# Side-chain edits in a minibinder against a DUF933 protein

The target was a bacterial DUF933 domain-containing protein.

Target sequence: MKIGIFGIDSIQPGKANVKDDRVDALAKMFNSGKKVYIQADLITDREKIKEADGIICPALNKDDLIISDMEFVDLRLERSSDEAEKKLMARFKDHLDKVKFLSELEISAEEAKFIAGYPLLTVKPVYLAAAEEVADRDKLLPPAYAEFGYISYFTAGDKDSHAWSLKKGANAWEAAGCIHSDIQKGFIRAEVVSYTDLISAGSLSQARNNNKISLENKEYIVRDGDYIVFKCNK

Starting minibinder: MTEEDKKIYHRLVDEHEDIFLDFAKKMEEVTDLEEGFKLFDEFIEALGEDGEEFRSILFMMFLENYYKDLFQ

Backbone model:
């Protein structure tokens, strides 16, 4: 996933781990040789930030984000000869004048397509970061990741403890596809246990003995913290 | 795997010995699941039409040999 960083000079662009202590705990339980966290691609370049799936902004800089969008909206109101665009930009201006994000507005699919190339930041999900989060990336990225609508599920064994990223609402079939298309094609079932139940049981064997493992089909909606063993054939 | 599947697998090993050896050698250095599955995709591609035709047999042997605790 791509995360736009607005107004935080201390954050360098590039790949960053989303801290998740559940990966560490599972690595210990399974004696895994490696830990694999969710990675985000941090974008600080103002020309590339429109490629982001969500924007992180310090709460103290909310007005700067609003002003940035308002400047573009005012420019289009001044220069456009298209009456439909002028009406849309006037709606945007009225909303931004109230210090509100454009993502709160309901716009048609046609209107969304029309503005898709515009450098409007507040049309995206925005995470307003507290000062303590701004100072510590490990406190910043996890809540932003969740605010942008992502969850994590886990695999773990002797080689690695691995977090896998999903959009909230994704099913077990889509989860299998995160690993490999052949796991997905050969899907028989998902054997699922929550992180909490797995840690409380102390081992996968004990979780199984305690009847904590559920057998789920393709349509099972994955929950954040699910540990999954995919059973596949072919 | 069926006995027929095992015969097919052994034939493929014999026909593509250098590719199978290279794959096994690379898998010894694998440290995470994504790396292992990426190497499998490269292995299938190196086998050409045999990789495509016998993908299911090759994939199940891959899981059996390297990841049976995670997927079976």
């Amino acid at each position: 996933m791509k995360i736009g960083i607005f107004g935080i000079d201390s954050i360098q662009p590039g790949k960053a781990n989303v801290k998740d202590d559940r990966v560490d705990a599972l690595a210990k339980m399974f004696n895994s040789g490696k830990k694999v966290y969710i990675q985000a691609d941090l974008i600080t370049d103002r020309e590339k930030i429109k490629e982001a799936d969500g924007i992180i902004c310090p709460a103290l800089n909310k007005d700067d984000l609003i002003i940035s969008d308002m400047e573009f909206v005012d420019l289009r109101l001044e220069r456009s000869s298209d009456e439909a665009e002028k009406k849309l930009m006037a709606r945007f201006k009225d909303h931004l004048d109230k210090v509100k994000f454009l993502s709160e507005l309901e716009i048609s699919a046609e209107e969304a397509k029309f503005i898709a190339g515009y450098p409007l930041l507040t049309v995206k999900p925005v995470y307003l970061a507290a000062a303590e989060e701004v100072a510590d990336r490990d406190k910043l990225l996890p809540p932003a990741y969740a605010e942008f609508g992502y969850i994590s599920y886990f695999t773990a064994g002797d080689k690695d403890s691995h977090a896998w990223s999903l959009k909230k609402g994704a099913n077990a079939w889509e989860a299998a596809g995160c690993i490999h298309s052949d796991i997905q094609k050969g899907f028989i079932r998902a054997e699922v246990v929550s992180y909490t139940d797995l840690i409380s049981a102390g081992s996968l064997s004990q979780a199984r003995n305690n009847n904590k493992i559920s057998l789920e089909n393709k349509e099972y909606i994955v929950r954040d913290g699910d540990y999954i063993v995919f059973k596949c054939n072919k | 795997m069926t006995e027929e599947d095992k015969k097919i697998y052994h034939r493929l090993v014999d026909e593509h010995e250098d590719i199978f050896l290279d794959f096994a050698k690379k898998m010894e250095e694998v440290t995470d699941l994504e790396e292992g599955f990426k190497l499998f995709d490269e292995f299938i591609e190196a086998l050409g039409e045999d990789g495509e035709e016998f993908r299911s047999i090759l994939f199940m042997m891959f899981l059996e040999n390297y990841y049976k605790d995670l997927f079976q």

All structures and binding changes described here were predicted by computer, not measured in the lab.

## 1. F37L and M60Q

What F37L and M60Q did to predicted binding was weaken it, so neither was kept. In binder helix 3, Phe37 had packed against the target's Ile179, His180 and Ile183, whereas the smaller leucine missed Ile183. In helix 4, Met60 had rested on target Lys234, but glutamine only grazed Asn233. Binder Leu63 also lost Ile183, and Phe71 lost Ile179. Thinner hydrophobic packing may explain the result, though neither edit was tested alone.

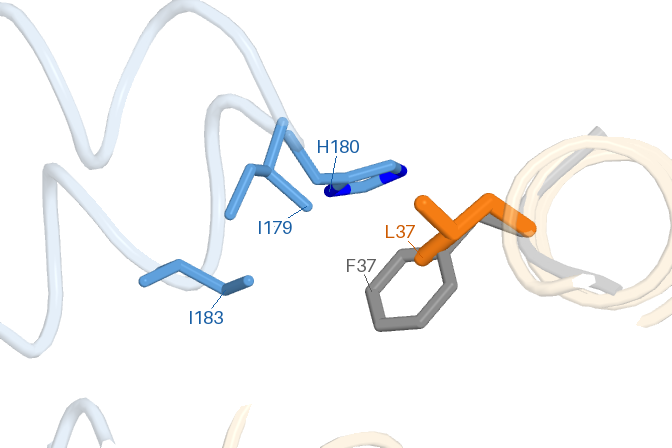
F37L beside target Ile179, His180 and Ile183, with the old side chain gray, the new one orange and target residues blue. Here and below, any dashes link polar atoms that lie close in one sampled model; the text counts only contacts that most of the models share.

## 2. L33V and L70R

L33V and L70R left the binder's modelled hold about as it was, and both were set aside. In helix 3, Val33 kept the backbone hydrogen bond to target Asp160 and the packing on Trp164, but exchanged Ile179 for His162. In helix 4, Leu70 had touched target Ala156; arginine added a hydrogen bond to Thr155 and a salt bridge to Asp160. Gains and losses may have cancelled.

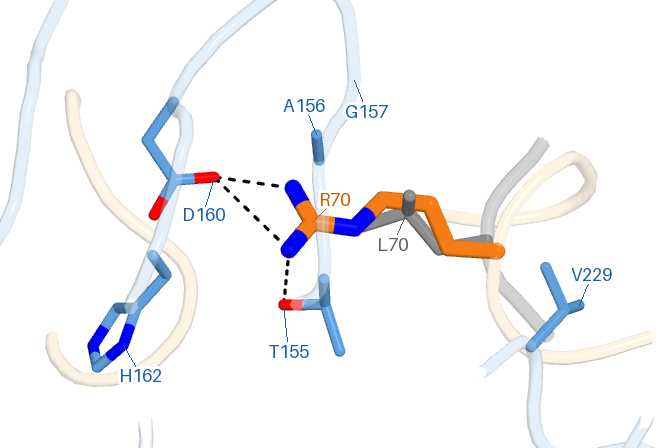
L70R near target Thr155, Ala156 and Asp160.

## 3. L33R

Bearing L33R, the binder was predicted to bind far less strongly, and the edit was rejected. Leucine had lain against the target's Trp164 and Ile179, while the arginine variant could not be placed reliably. A long, charged side chain probably suited that hydrophobic surface poorly.

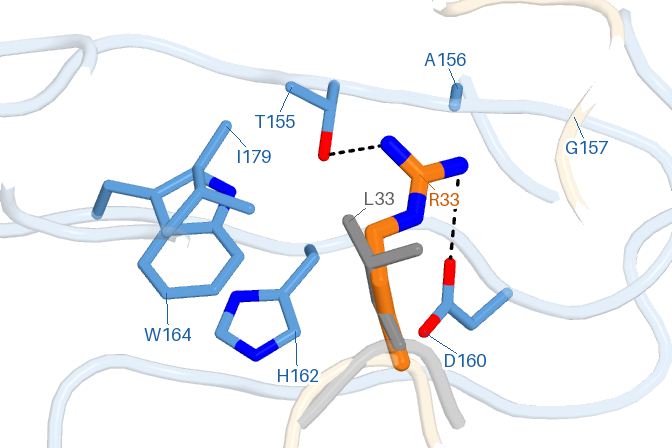
L33R near target Asp160, Trp164 and Ile179.

## 4. L33I

What L33I did to computed binding was strengthen it, making this variant the running best. Isoleucine preserved the backbone bond to target Asp160 and the packing on Trp164 and Ile179, and added His162. It seemed to combine the branching of valine with the nonpolar bulk of leucine.

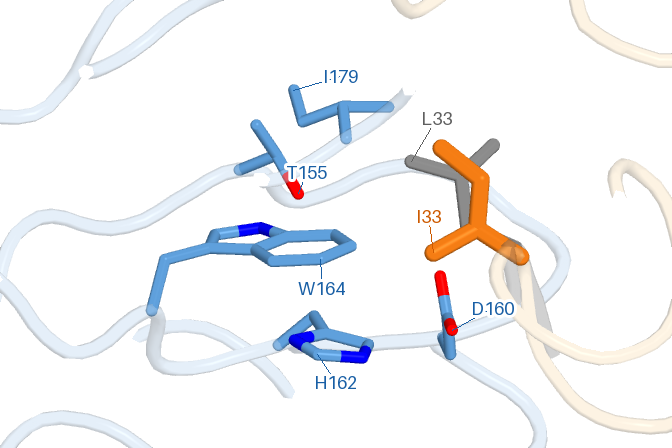
L33I among target His162, Trp164 and Ile179.

## 5. D32N and F37W

D32N and F37W left the predicted hold far looser than in the running best, and were discarded. No dependable binding arrangement emerged. Asparagine removed the charge with which Asp32, in a binder loop, had formed a salt bridge to target Lys34. Tryptophan may have been too large for the site of Phe37. Either edit could have been responsible.

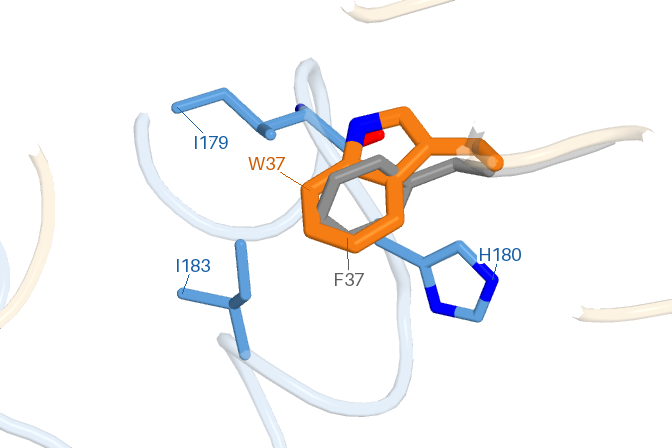
F37W beside target Ile179, His180 and Ile183.

## 6. F37Y

With F37Y alone, the binder was expected to bind much less strongly, so Phe37 stayed. The model again failed to settle on a complex. Tyrosine adds only a hydroxyl, suggesting that the site formed by target Ile179, His180 and Ile183 lacked either room or a polar partner for it.

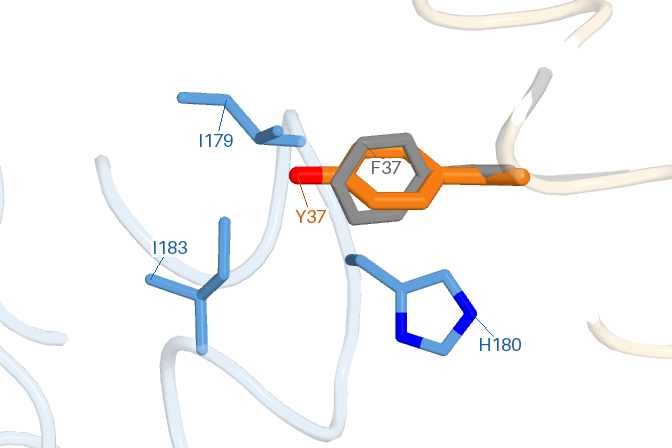
F37Y beside target Ile179, His180 and Ile183.

## 7. L70V

The effect of L70V on predicted binding was to strengthen it, and the edit joined L33I in the running best. Valine packed on target Thr155 where leucine had touched Ala156, and binder Tyr66 gained a backbone hydrogen bond to target Lys159. The shorter side chain may have let this part of helix 4 settle more comfortably.

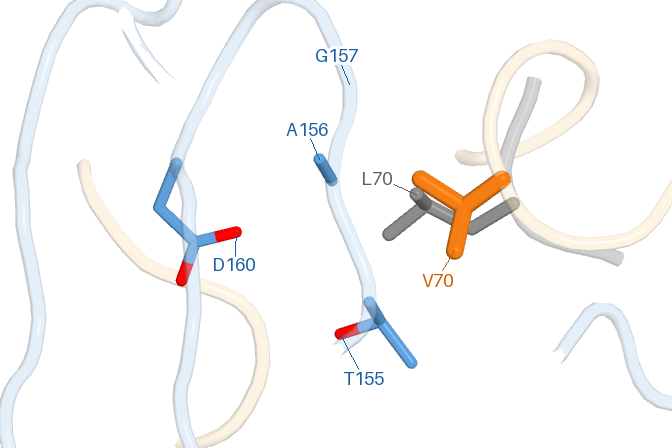
L70V near target Thr155 and Ala156.

## 8. F40L and D69E

F40L and D69E left the modelled hold far looser, and neither was retained. Phe40, in helix 3, had only brushed target His180 and Asp182. Asp69, in helix 4, had hydrogen-bonded to the backbone of target Asp158 despite their like charges. Neither replacement kept a stable contact, and the binder shifted. Glutamate may have been too long for that bond, or Phe40 may have supported the binder's own fold.

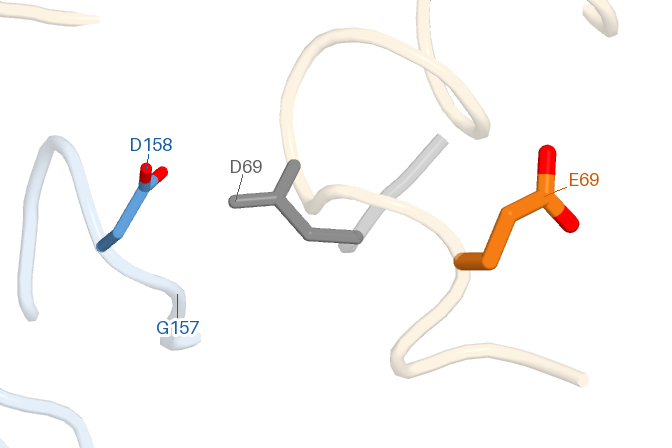
D69E near target Gly157 and Asp158.

## 9. V30A and E34D

Bearing V30A and E34D, the binder was predicted to bind more strongly, and both edits entered the running best. Binder loop residue 30 skimmed target Lys159 before and after. In helix 3, Asp34 kept glutamate's hydrogen bond to target His162 but gave up Trp164. Binder Thr31 gained a hydrogen bond to target Lys34, and Asp32 and Ser56 packed on target Val36 and Lys234 respectively, although Tyr66 lost its bond. The smaller side chains may have helped the loop seat itself, but their contributions could not be separated.

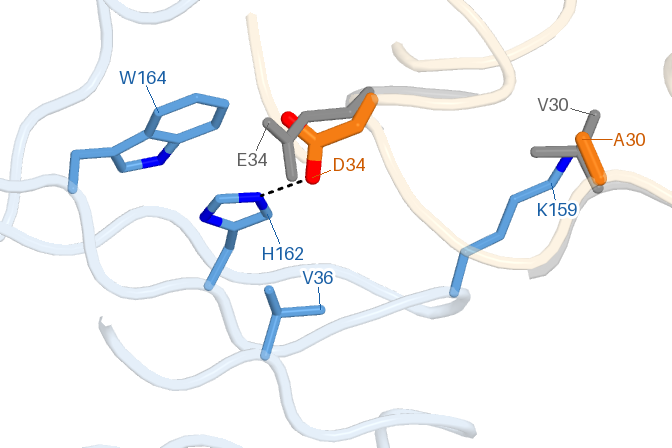
E34D and V30A near target Lys159, His162 and Trp164.

## 10. F71I

What F71I did to computed binding was weaken it, so Phe71 remained. Its ring, late in helix 4, had spanned target Ile179, Ile183 and Phe230, whereas isoleucine reached only Ile183. New contacts from binder Ile33 and Gln72 did not compensate. This hydrophobic patch apparently needed the broader side chain.

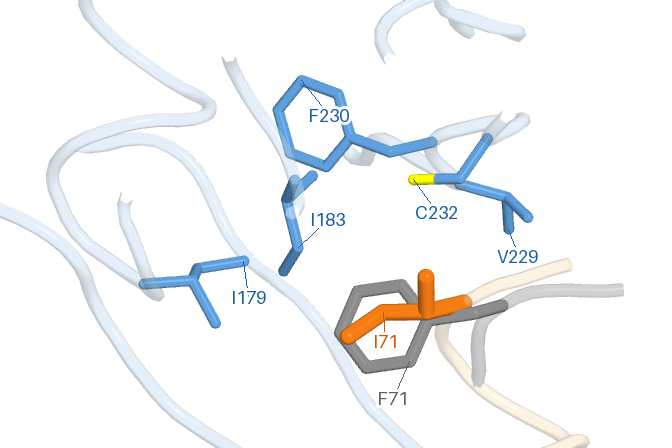
F71I beside target Ile179, Ile183 and Phe230.

## 11. R55Y and F71Y

R55Y and F71Y left the predicted hold far looser than in the running best, and both were dropped. The variant had no trustworthy placement on the target. Tyr55, in helix 4, could not replace arginine's salt bridge to target Asp182, and Tyr71 brought a hydroxyl to a nonpolar patch. Either change, or both, could explain the loss.

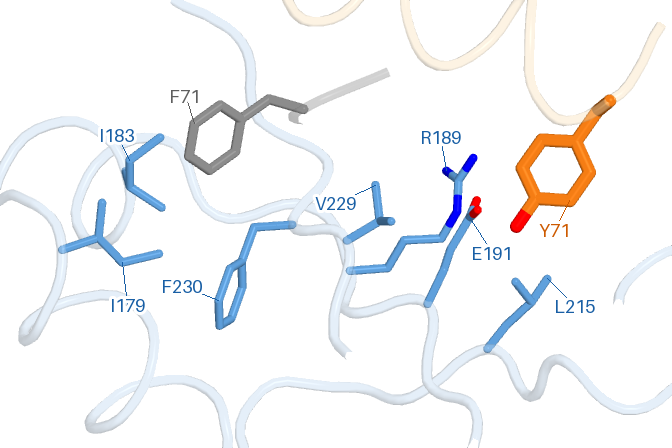
F71Y, laid onto the earlier design's pose, near target Ile179, Ile183 and Phe230.

## 12. M60E and V70I

Carrying M60E and V70I, the binder was expected to bind less strongly, and the running best stood. Met60 had by now come to lie on target Cys232 and Asn233; glutamate touched Lys234 instead. Ile70 kept target Thr155 and added Ala156 and Gly157. The new charge or the extra bulk may have been unfavorable, but the contacts did not show which.

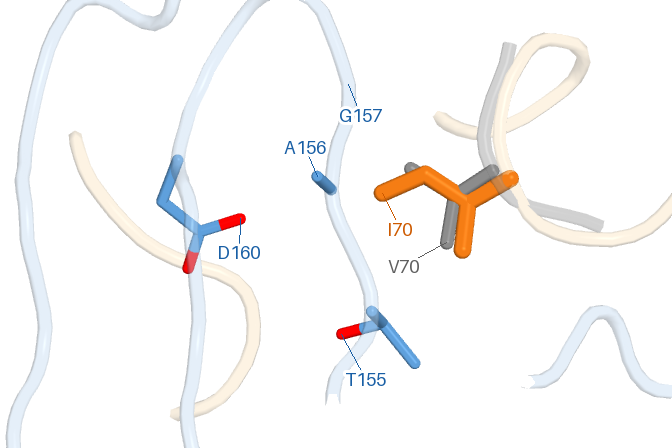
V70I near target Thr155, Ala156 and Gly157.

## 13. M60F

What M60F did to predicted binding was leave it roughly unchanged, and methionine was retained. Phenylalanine exchanged target Cys232 and Asn233 for Lys234, which binder Ser56 no longer touched. The target's C-terminal end seemed to accept either hydrophobic side chain.

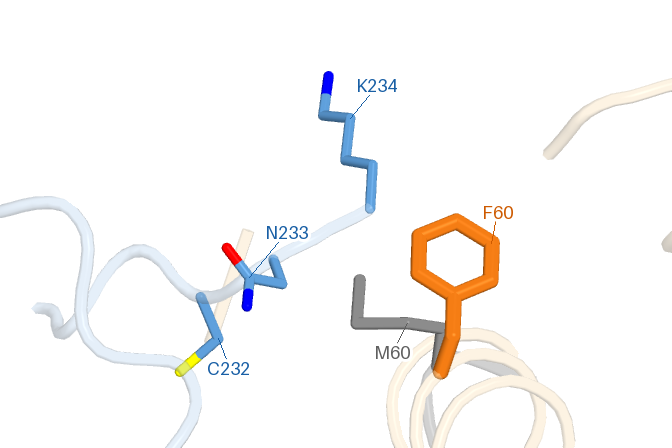
M60F near target Cys232, Asn233 and Lys234.

## 14. A30I

A30I left the modelled hold looser, so alanine stayed. Isoleucine likewise only skimmed target Lys159. However, binder Thr31 lost its bond to target Lys34 and Ser56 lost Lys234, while Tyr66 regained its bond to Lys159. This largely reversed the rearrangement in variant 9, suggesting that a small residue 30 helped indirectly, through the position of the loop.

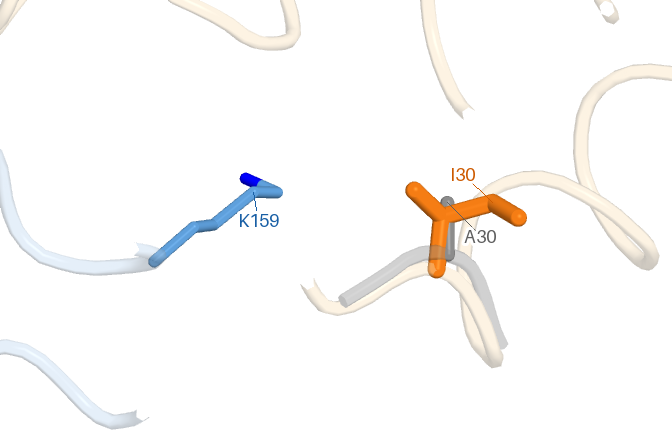
A30I beside target Lys159.

## 15. T31F and F40N

Bearing T31F and F40N, the binder was predicted to bind far less strongly, and neither edit was adopted. Phe31 packed on target Gly33 and Lys34 but could not make threonine's hydrogen bond. Asn40 had no lasting target contact, and a new salt bridge from binder Glu35 to target Lys34 did not compensate. Both variants that replaced Phe40 fared badly, hinting at a structural role, though each carried a second edit.

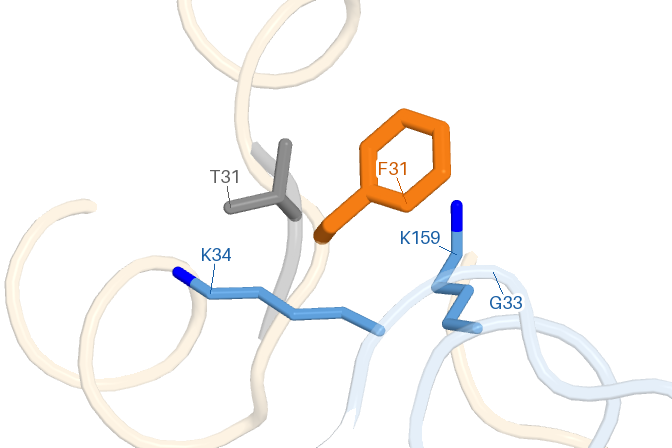
T31F near target Gly33 and Lys34.

## What the target favored

The best design overall was variant 9, carrying V30A, L33I, E34D and L70V. Its interface was modelled with confidence, and it was predicted to bind far better than the starting design.

Final sequence: MTEEDKKIYHRLVDEHEDIFLDFAKKMEEATDIDEGFKLFDEFIEALGEDGEEFRSILFMMFLENYYKDVFQ

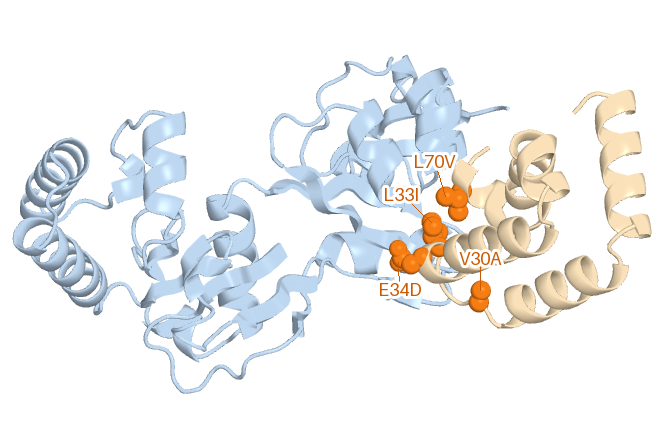
The final complex, with the target pale blue, the binder pale orange and side chains that differ from the start shown as orange spheres.

The predictions favored a hydrophobic center, with binder Phe37 and Phe71 covering target Ile179 and Ile183, flanked by Phe59 and Leu63, which were never varied. Binder position 33 did best with isoleucine against target Trp164. Compact side chains were preferred nearby: valine at 70 against target Thr155, and alanine at 30. Position 60 accepted methionine or phenylalanine.

Around that center, the favored design kept polar links from binder Thr31 and Asp32 to target Lys34, Asp34 to His162, Asp41 to His180, Arg55 to Asp182, and Asp69 to the Asp158 backbone. None was tested in isolation.

The clearest changes to avoid, by these predictions, were arginine at binder position 33, tyrosine at 37, and isoleucine at 30 or 71. Replacing Phe40 or putting a polar residue at 60 also looked risky, on the weaker evidence of paired edits.